Mutating an antibody Fv against a Kribbella cupin domain-containing protein

Target sequence: MLDRHVVRRPGLLVGDIQVVTADHPDPQHNPRHSRTLRATPIAGQFPQRQTVAMSEPVRVIKAGDLVAADPTAGMLRMRAFELPILWAGQVITQPGAISGWHHHDRNESSLYIVSGVLRLEFEGTDEYLDAVAGDFVHVPAFTVHRESNPTDDPSLAIIARAGGGIPTVNVDPPPRG

Starting Fv, numbered sequentially along each chain: VH: DVQLQESGPSLVKPSQTLSLTCSVTGDSNELSLYSWIRKFPGNRLEYMGYVYGLIVPEYNPSLKSRISITRDTSKNQYYLDLNSVTTEDTATYYCANSMGRYWGQGTLVTVSA VL: DIVLTQSPATLSVTPGNSVSLSCRASQSIDEHLHWYQQKSHESPRLLIKYASTRESGIPSRFRGRGRGTRFRLSINSVETEDFGMYFCQQLDSWPYTFGGGTKLEIK

Predicted complex (target, then binder):
């Protein structure tokens, strides 16, 4: 009974989709953007940053800090981060769930299937492709498709989208092929 | 196979909080969606909300200020709290998983003074 | 909220005959519709996922079809264990909603 609340994310810290784009980087960890060079840091006595690049610091996004994105019935898409040209996250697809028809704008999309099965259907054909654990899927820019899970078990896939376009553009179902 | 069982009080007084537990046994998958659904007298079903794993639950807007769904992964239990109940909350409450593939047996909760 | 209207409210049938139950959505829900059966004193049982995909273990006499706003559940050669309530549920837009049900009873 003690852990009745355990699995809630702190609604307020993330009451919204927050994290990567939050107006708040939490500085107590890496207050580097504005405070980048006050120095950093740590090694203190040896500032070894003679070639400092103008880049974001390396960070780990914890599994509990993923945020929901692009809601679809039975498909939970979770974003780890969204950068100007790179979107990364994961999707859990419940048994039998089917997404709407969509494309990813100018983004090239990669999926890696961690477990279960992900079925892909695409415009211009009644055929489909099944991806299973260990498989990679490439969805080219502007390619109209939908995903589903034809099995009785959930699936988990890792998603990367690159190109800086709109992450998801929903469209009407294409004519039957 | 997955088995779900609701437990909690069968009688709650108005203005109190209704608290129910869903216990999950069998071959469950932590990636599955868990939800609470209730059936009112007269056969009307209402989807109250759901939770996936560790993420934020989604609540029916009609209940948003009153409902809380939480989980305890170490006990494989899911909890429903519904605050400030009225007689209109009298219903049979079900937990379900996998988009409705598995349901608990249901527990009738009567809200009465 | 998307309203699902089921008709008829009650359907009387002699075992062995076939029936068709209707579910109509107040707006397009594509194929995002489930069908459930609920017998007296039992929990709902998922029959059809996403308009037409039969759940594992469901007899082939149950068939779903439809897209958009109009959906049907057909039961060919109704058996005595088929009597009970039937509900449709949309999963297109949150909050997910259920129809009011059709009672299938023996004639």
């Amino acid at each position: 009974m003690l852990d009745r609340h355990v699995v809630r994310r702190p609604g307020l810290l993330v009451g919204d989709i927050q994290v990567v784009t939050a107006d708040h980087p939490d500085p107590q960890h890496n207050p580097r953007h504005s405070r980048t060079l006050r120095a950093t840091p740590i090694a203190g006595q040896f500032p070894q940053r003679q070639t400092v690049a103008m880049s974001e610091p390396v960070r780990v996004i914890k599994a509990g800090d993923l945020v929901a994105a692009d809601p679809t019935a039975g498909m939970l898409r979770m974003r780890a981060f969204e950068l100007p040209i790179l979107w990364a996250g994961q999707v859990i697809t419940q048994p039998g769930a089917i997404s709407g028809w969509h494309h990813h704008d100018r983004n090239e999309s990669s999926l890696y299937i961690v477990s279960g099965v992900l079925r892909l259907e695409f415009e211009g054909t009644d055929e489909y492709l099944d991806a299973v654990a260990g498989d990679f899927v490439h969805v080219p820019a502007f390619t109209v498709h939908r995903e589903s899970n034809p099995t009785d078990d959930p699936s988990l896939a890792i998603i990367a989208r690159a190109g800086g376009g709109i992450p998801t553009v929903n469209v009407d179902p294409p004519p039957r092929g | 196979d997955v088995q779900l069982q609701e437990s909690g009080p069968s009688l709650v007084k108005p203005s109190q909080t209704l608290s129910l537990t869903c216990s999950v046994t069998g071959d469950s998958n932590e990636l599955s969606l868990y939800s609470w659904i209730r059936k009112f007298p007269g056969n009307r079903l209402e989807y109250m909300g759901y939770v996936y794993g560790l993420i934020v639950p989604e609540y029916n807007p009609s209940l948003k200020s009153r409902i809380s769904i939480t989980r305890d992964t170490s006990k494989n239990q899911y909890y429903l709290d519904l605050n400030s109940v009225t007689t209109e909350d009298t219903a049979t409450y079900y937990c379900a998983n996998s988009m409705g593939r598995y349901w608990g047996q249901g527990t009738l909760v009567t809200v009465s003074a | 909220d998307i309203v699902l209207t089921q008709s008829p409210a009650t359907l009387s049938v002699t075992p062995g005959n076939s029936v068709s139950l209707s579910c109509r959505a107040s707006q397009s829900i594509d194929e995002h519709l489930h069908w459930y059966q609920q017998k007296s004193h039992e929990s709902p049982r998922l029959l059809i996922k996403y308009a037409s995909t039969r759940e594992s273990g469901i007899p082939s006499r149950f068939r779903g079809r439809g897209r958009g706003t109009r959906f049907r559940l057909s039961i060919n050669s109704v058996e005595t264990e088929d009597f009970g309530m039937y509900f449709c549920q949309q999963l297109d837009s949150w909050p997910y909603t259920f129809g009011g049900g059709t009672k299938l009873e023996i004639k």

All structures and binding outcomes here are computed predictions, and none has been measured in an assay.

Problem 1. Label this heavy-chain CDR-H1 variant as a predicted gain, loss or neutral: N to D at position 29, L to S at 31 and S to G at 32.

Solution. Loss. Neither it nor the starting design docks convincingly, so contacts offer no explanation. The start remains the running best.

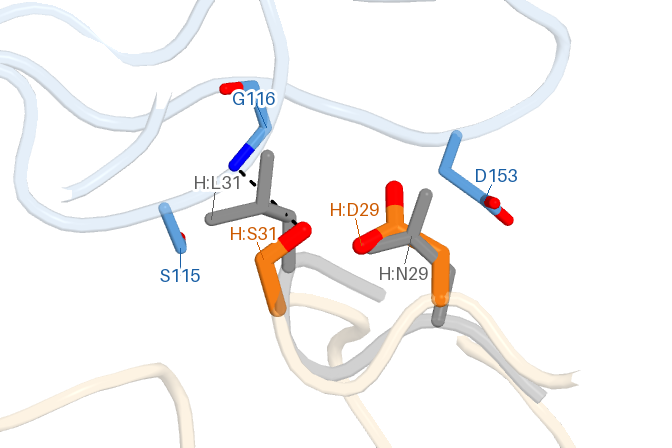
Heavy-chain S31 and D29 overlaid near target S115 and D153, with old side chains gray, new ones orange and target residues blue. Throughout, dashed lines are the polar contacts of just the one model drawn; the text follows the consensus of the predictions, so the two can differ.

Problem 2. Say we engineer S to G at heavy-chain position 98 (CDR-H3) and L to F at light-chain position 91 (CDR-L3). Gain, loss or no real change in predicted binding?

Solution. Loss. There is still no reliable pose to interpret, and both mutations are dropped.

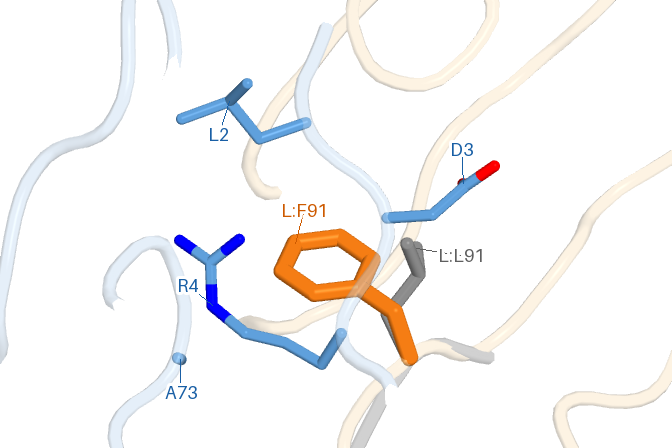
Light-chain L to F at position 91, overlaid near target R4 and A73.

Problem 3. Is predicted binding improved by heavy-chain L to V at position 33 (CDR-H1), G to L at 53 (CDR-H2) and S to L at 98?

Solution. It appears so, and this becomes the running best. A defined pose emerges: V33 rests against target Q94 with a backbone hydrogen bond, L53 meets target I92 on a strand, and L98 grazes target G74 in a loop. Added nonpolar surface may help seat the binder, but no single mutation can be credited.

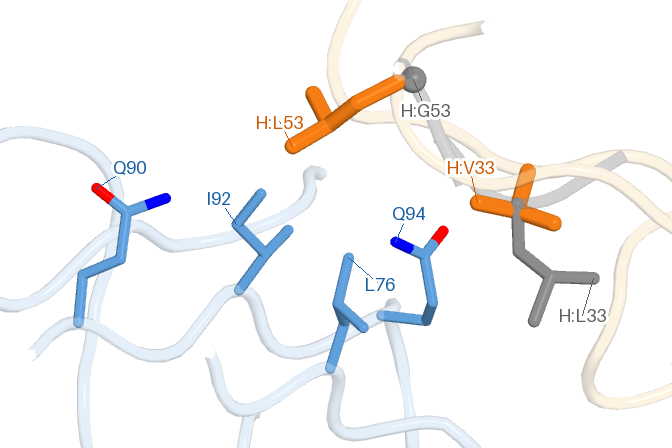
Heavy-chain L to V at position 33 and G to L at 53, with target I92 and Q94.

Problem 4. I could order a variant with L to D at heavy-chain position 98 and W to F at light-chain position 94 (CDR-L3). Is it expected to bind better or worse than the running best?

Solution. Much worse, with no dependable pose. Light-chain W94 has no lasting target contact, while heavy-chain L98 brushes target G74. A carboxylate there may be costly to strip of water, though either mutation could be responsible.

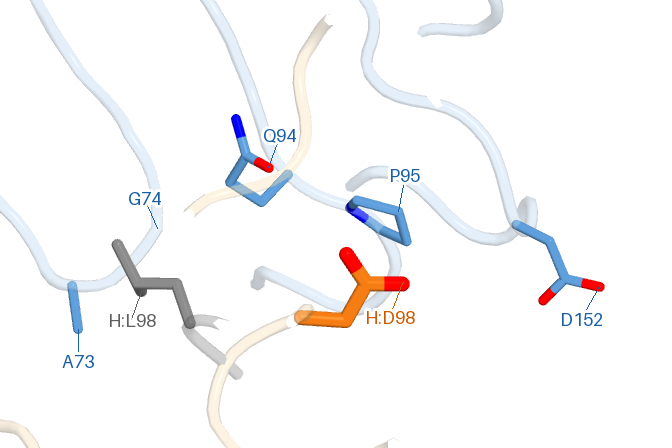
Heavy-chain L to D at position 98, overlaid near target G74 and D152.

Problem 5. Label N to W at heavy-chain position 29 plus Y to W at light-chain position 96 (CDR-L3): predicted gain, loss or neutral?

Solution. A large loss, and the pose becomes uncertain. In the running best, heavy-chain N29 lies against target P154 and light-chain Y96 against target A73. Tryptophan may be too bulky for one or both loop contacts.

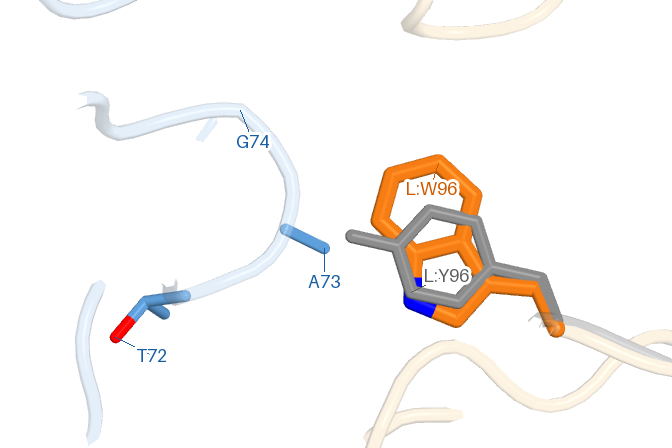
Light-chain Y to W at position 96, overlaid near target T72, A73 and G74.

Problem 6. Say we introduce heavy-chain N to Y at position 29 and S to P at 32. What happens to predicted binding?

Solution. It falls sharply, leaving no clear pose. A large ring again replaces N29 beside target P154. Proline, replacing a serine that skims target Q94 and P154, could also distort CDR-H1. The two effects cannot be separated.

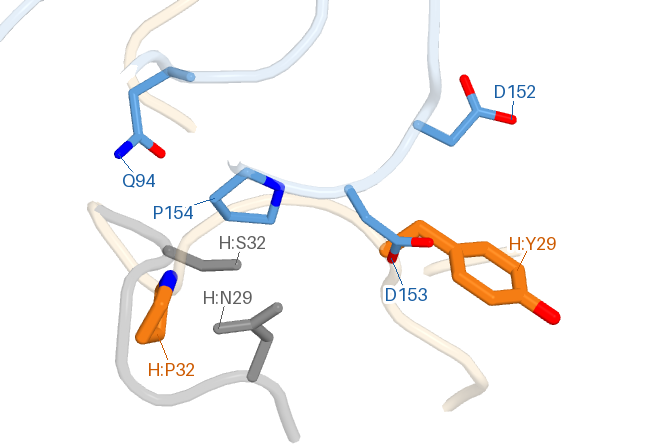
Heavy-chain N to Y at position 29 and S to P at 32, overlaid near target Q94 and P154.

Problem 7. Does L to Y at heavy-chain position 31 improve predicted binding?

Solution. It appears not; little changes, so L31 stays. In a shifted pose, tyrosine keeps leucine's contacts with target I92 and P154 and its backbone hydrogen bond to target Q94, and also reaches target L156. This nonpolar patch seems to accept either side chain.

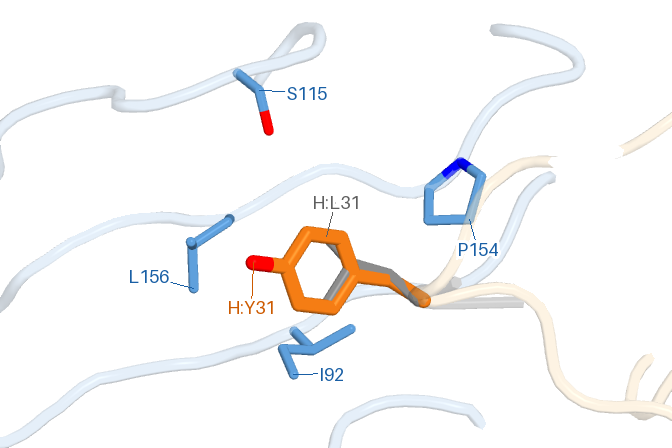
Heavy-chain L to Y at position 31, with target I92, P154 and L156.

Problem 8. Suppose I order light-chain Y to V at position 50 (CDR-L2) with Y to P at 96. Should I expect better or worse binding?

Solution. Neither; the prediction is about the same, and both tyrosines stay. V50 still touches target I98 but loses Y50's hydrogen bond to that backbone and its contact with target A97. P96 lets go of target A73. Possibly compensating, the pose shifts so that heavy-chain Y52 hydrogen-bonds to the backbone of target L76 and heavy-chain L98 settles against target G74.

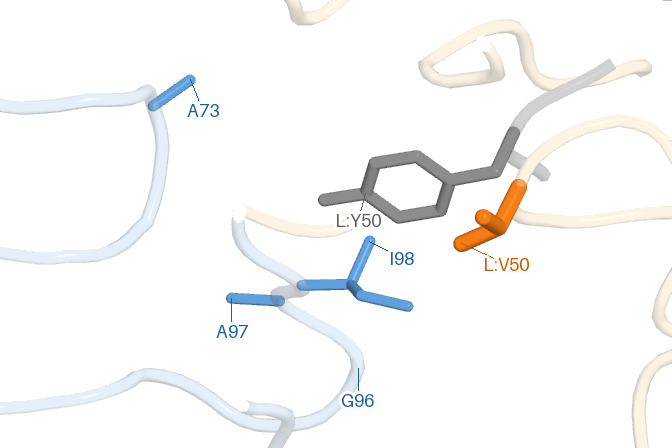
Light-chain Y to V at position 50, with target A97 and I98.

Problem 9. Label L to S at heavy-chain position 98 with S to N at light-chain position 28 (CDR-L1) as a predicted gain, loss or neutral.

Solution. A large loss, without a credible pose. Light-chain S28 makes no consistent target contact, which points tentatively to heavy-chain L98. Both trials that replace this leucine with a polar residue lose the pose, suggesting it matters more than its slight touch on target G74 implies.

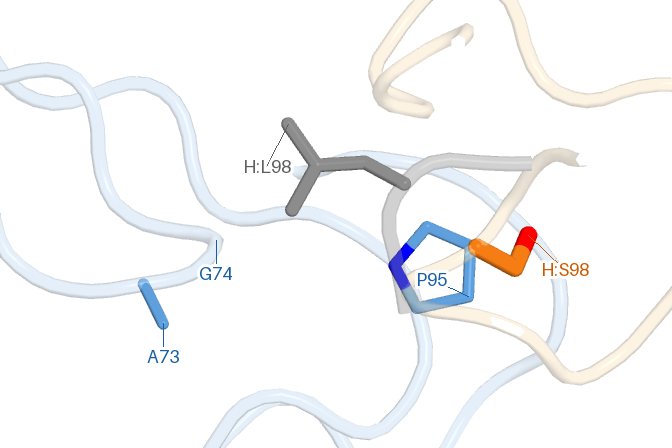
Heavy-chain L to S at position 98, overlaid near target A73, G74 and P95.

Problem 10. Say we engineer heavy-chain M to L at position 99 and R to K at 101, both in CDR-H3. Gain, loss or no real change in the prediction?

Solution. Gain, and both carry forward. The pose adjusts, and where M99 meets only target A97, L99 also reaches target A73 and G74. K101 preserves arginine's salt bridge with target D152. Branched leucine plausibly fits these small residues better, though the pair is only tested together.

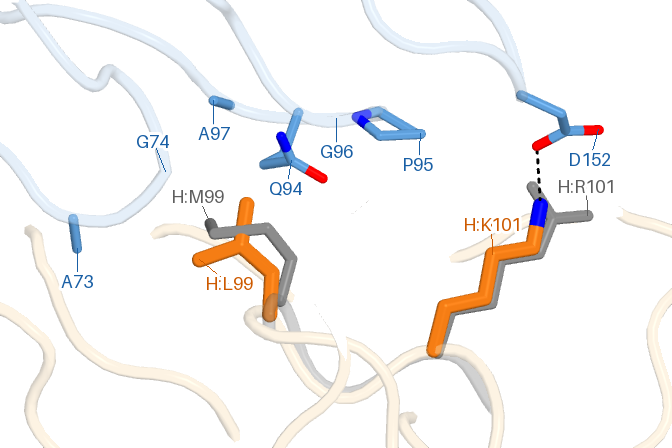
Heavy-chain M to L at position 99 and R to K at 101, with target A73, G74, A97 and D152.

Problem 11. Is predicted binding improved by V to K at heavy-chain position 56 (CDR-H2)?

Solution. It appears not; it is about level, so V56 stays. Neither residue engages the target consistently at this stage. The pose moves, letting light-chain K49 hydrogen-bond to the backbone of target G96 and light-chain T53 touch target I98, without net benefit.

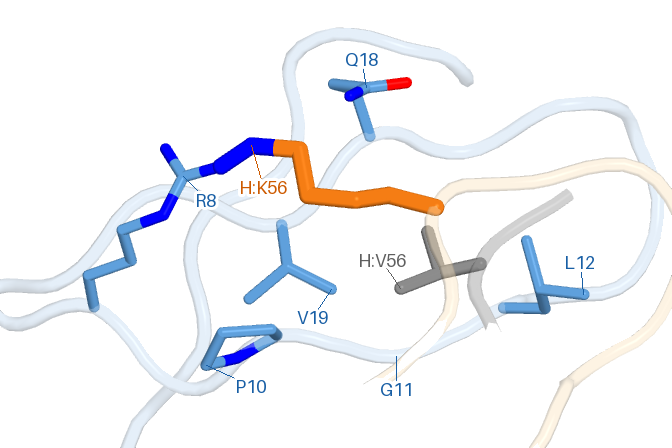
Heavy-chain V to K at position 56, with target R8, L12 and Q18.

Problem 12. I am considering S to Y at heavy-chain position 32 with Y to N at light-chain position 50. Is predicted binding better or worse than for the running best?

Solution. Much worse, despite new contacts. Heavy-chain Y32 lies against target P95 and P154 and hydrogen-bonds to the backbone of target D152. Light-chain N50 still touches target I98, but loses target A97 and moves its hydrogen bond to the backbone of target G96. In the shifted pose, heavy-chain L99 and light-chain H32 and K49 gain contacts, while heavy-chain N29 and L53 lose target P154 and I92. The larger residue at heavy-chain position 32 may pry that side away.

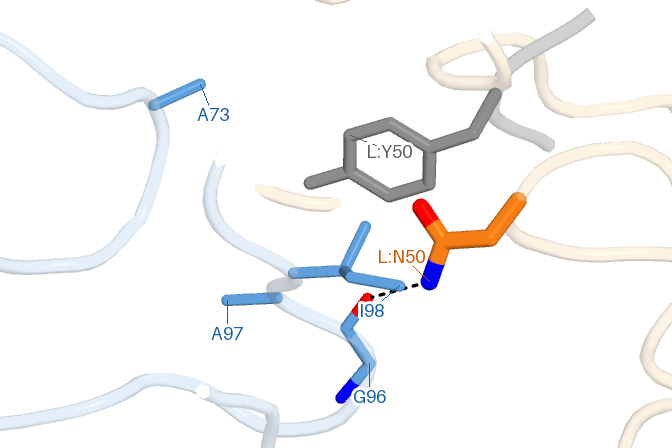
Light-chain Y to N at position 50, with target G96, A97 and I98.

Problem 13. Label this heavy-chain variant as a predicted gain, loss or neutral: S to P at position 32, Y to E at 50 (CDR-H2) and L to N at 99.

Solution. A large loss, with no trustworthy pose. Proline may strain CDR-H1, glutamate puts a charge where Y50 grazes target L76, and asparagine replaces L99's nonpolar contact with target A73, G74 and A97. Any of these could contribute.

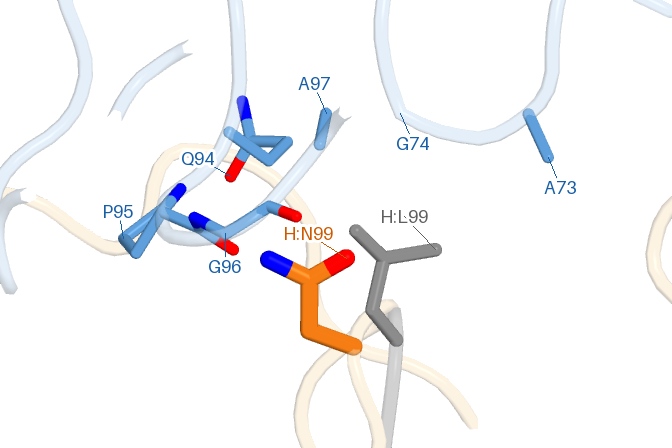
Heavy-chain L to N at position 99, overlaid near target A73, G74 and A97.

Problem 14. Say we introduce H to F at light-chain position 32 (CDR-L1). How does predicted binding respond?

Solution. It improves, giving a new running best. Histidine only brushes target I98, whereas phenylalanine, in a shifted pose, lies against target S99 and G100. A nonpolar ring probably suits the flat backbone that glycine leaves exposed. Here the credit belongs to one mutation.

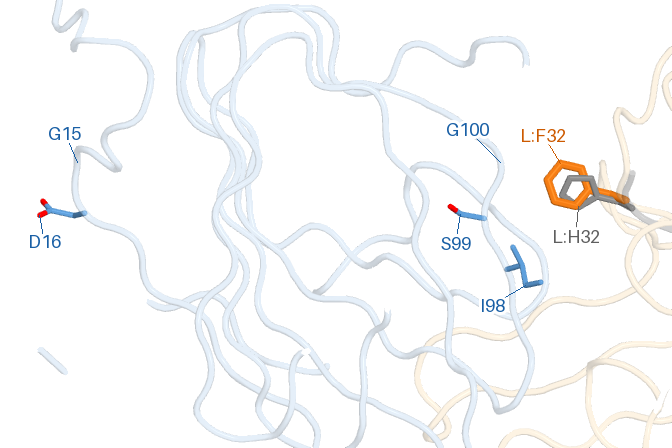
Light-chain H to F at position 32, with target I98, S99 and G100.

Problem 15. Is predicted binding improved by heavy-chain L to A at position 54 (CDR-H2) and L to K at 99?

Solution. It appears not; it worsens greatly, and no firm pose remains. L54 has no persistent target contact, so the likelier cause is a charge placed against target A73, G74 and A97, consistent with the earlier asparagine variant.

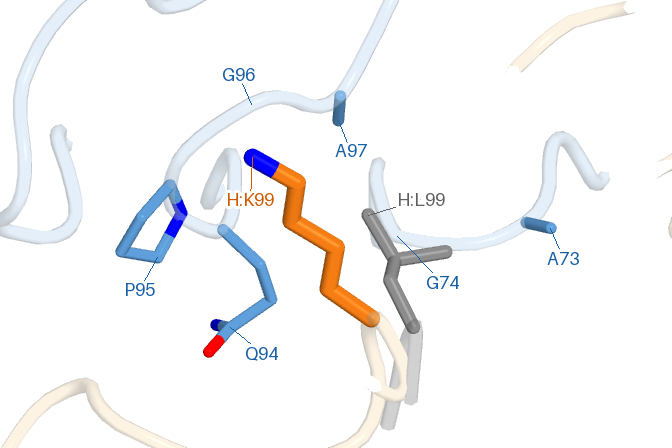
Heavy-chain L to K at position 99, overlaid near target A73, G74 and A97.

The overall best comes from trial 14 and carries heavy-chain V33, L53, L98, L99 and K101 and light-chain F32. It is predicted to bind far better than the start, with moderate confidence in the interface.

Final sequence: VH: DVQLQESGPSLVKPSQTLSLTCSVTGDSNELSVYSWIRKFPGNRLEYMGYVYLLIVPEYNPSLKSRISITRDTSKNQYYLDLNSVTTEDTATYYCANLLGKYWGQGTLVTVSA VL: DIVLTQSPATLSVTPGNSVSLSCRASQSIDEFLHWYQQKSHESPRLLIKYASTRESGIPSRFRGRGRGTRFRLSINSVETEDFGMYFCQQLDSWPYTFGGGTKLEIK

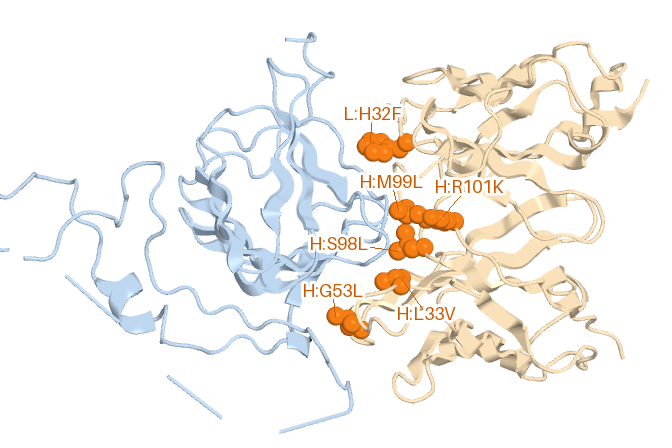
The final complex, with the target pale blue, the binder pale orange and side chains that differ from the start as orange spheres.

The predictions favor nonpolar cover for the target's small loop residues: heavy-chain L98 and L99 over target A73, G74 and A97, and light-chain F32 over target S99 and G100. Light-chain L91 and Y96 also meet target A73, and light-chain Y50 binds along target A97 and I98, although the two tyrosines can be replaced together at little predicted cost.

Heavy-chain position 31 suits leucine or tyrosine against target I92 and P154, and joins V33 in backbone hydrogen bonds to target Q94. Heavy-chain Y52 and V56 cover target L76, with V56 also reaching target M78. Complementary charges complete the modelled interface, pairing heavy-chain K101 with target D152 and light-chain E31 with target R146.

The predictions disfavor polar or charged residues at heavy-chain positions 98 and 99, large rings at 29, and proline or tyrosine at 32, though each of these warnings comes from trials with several mutations.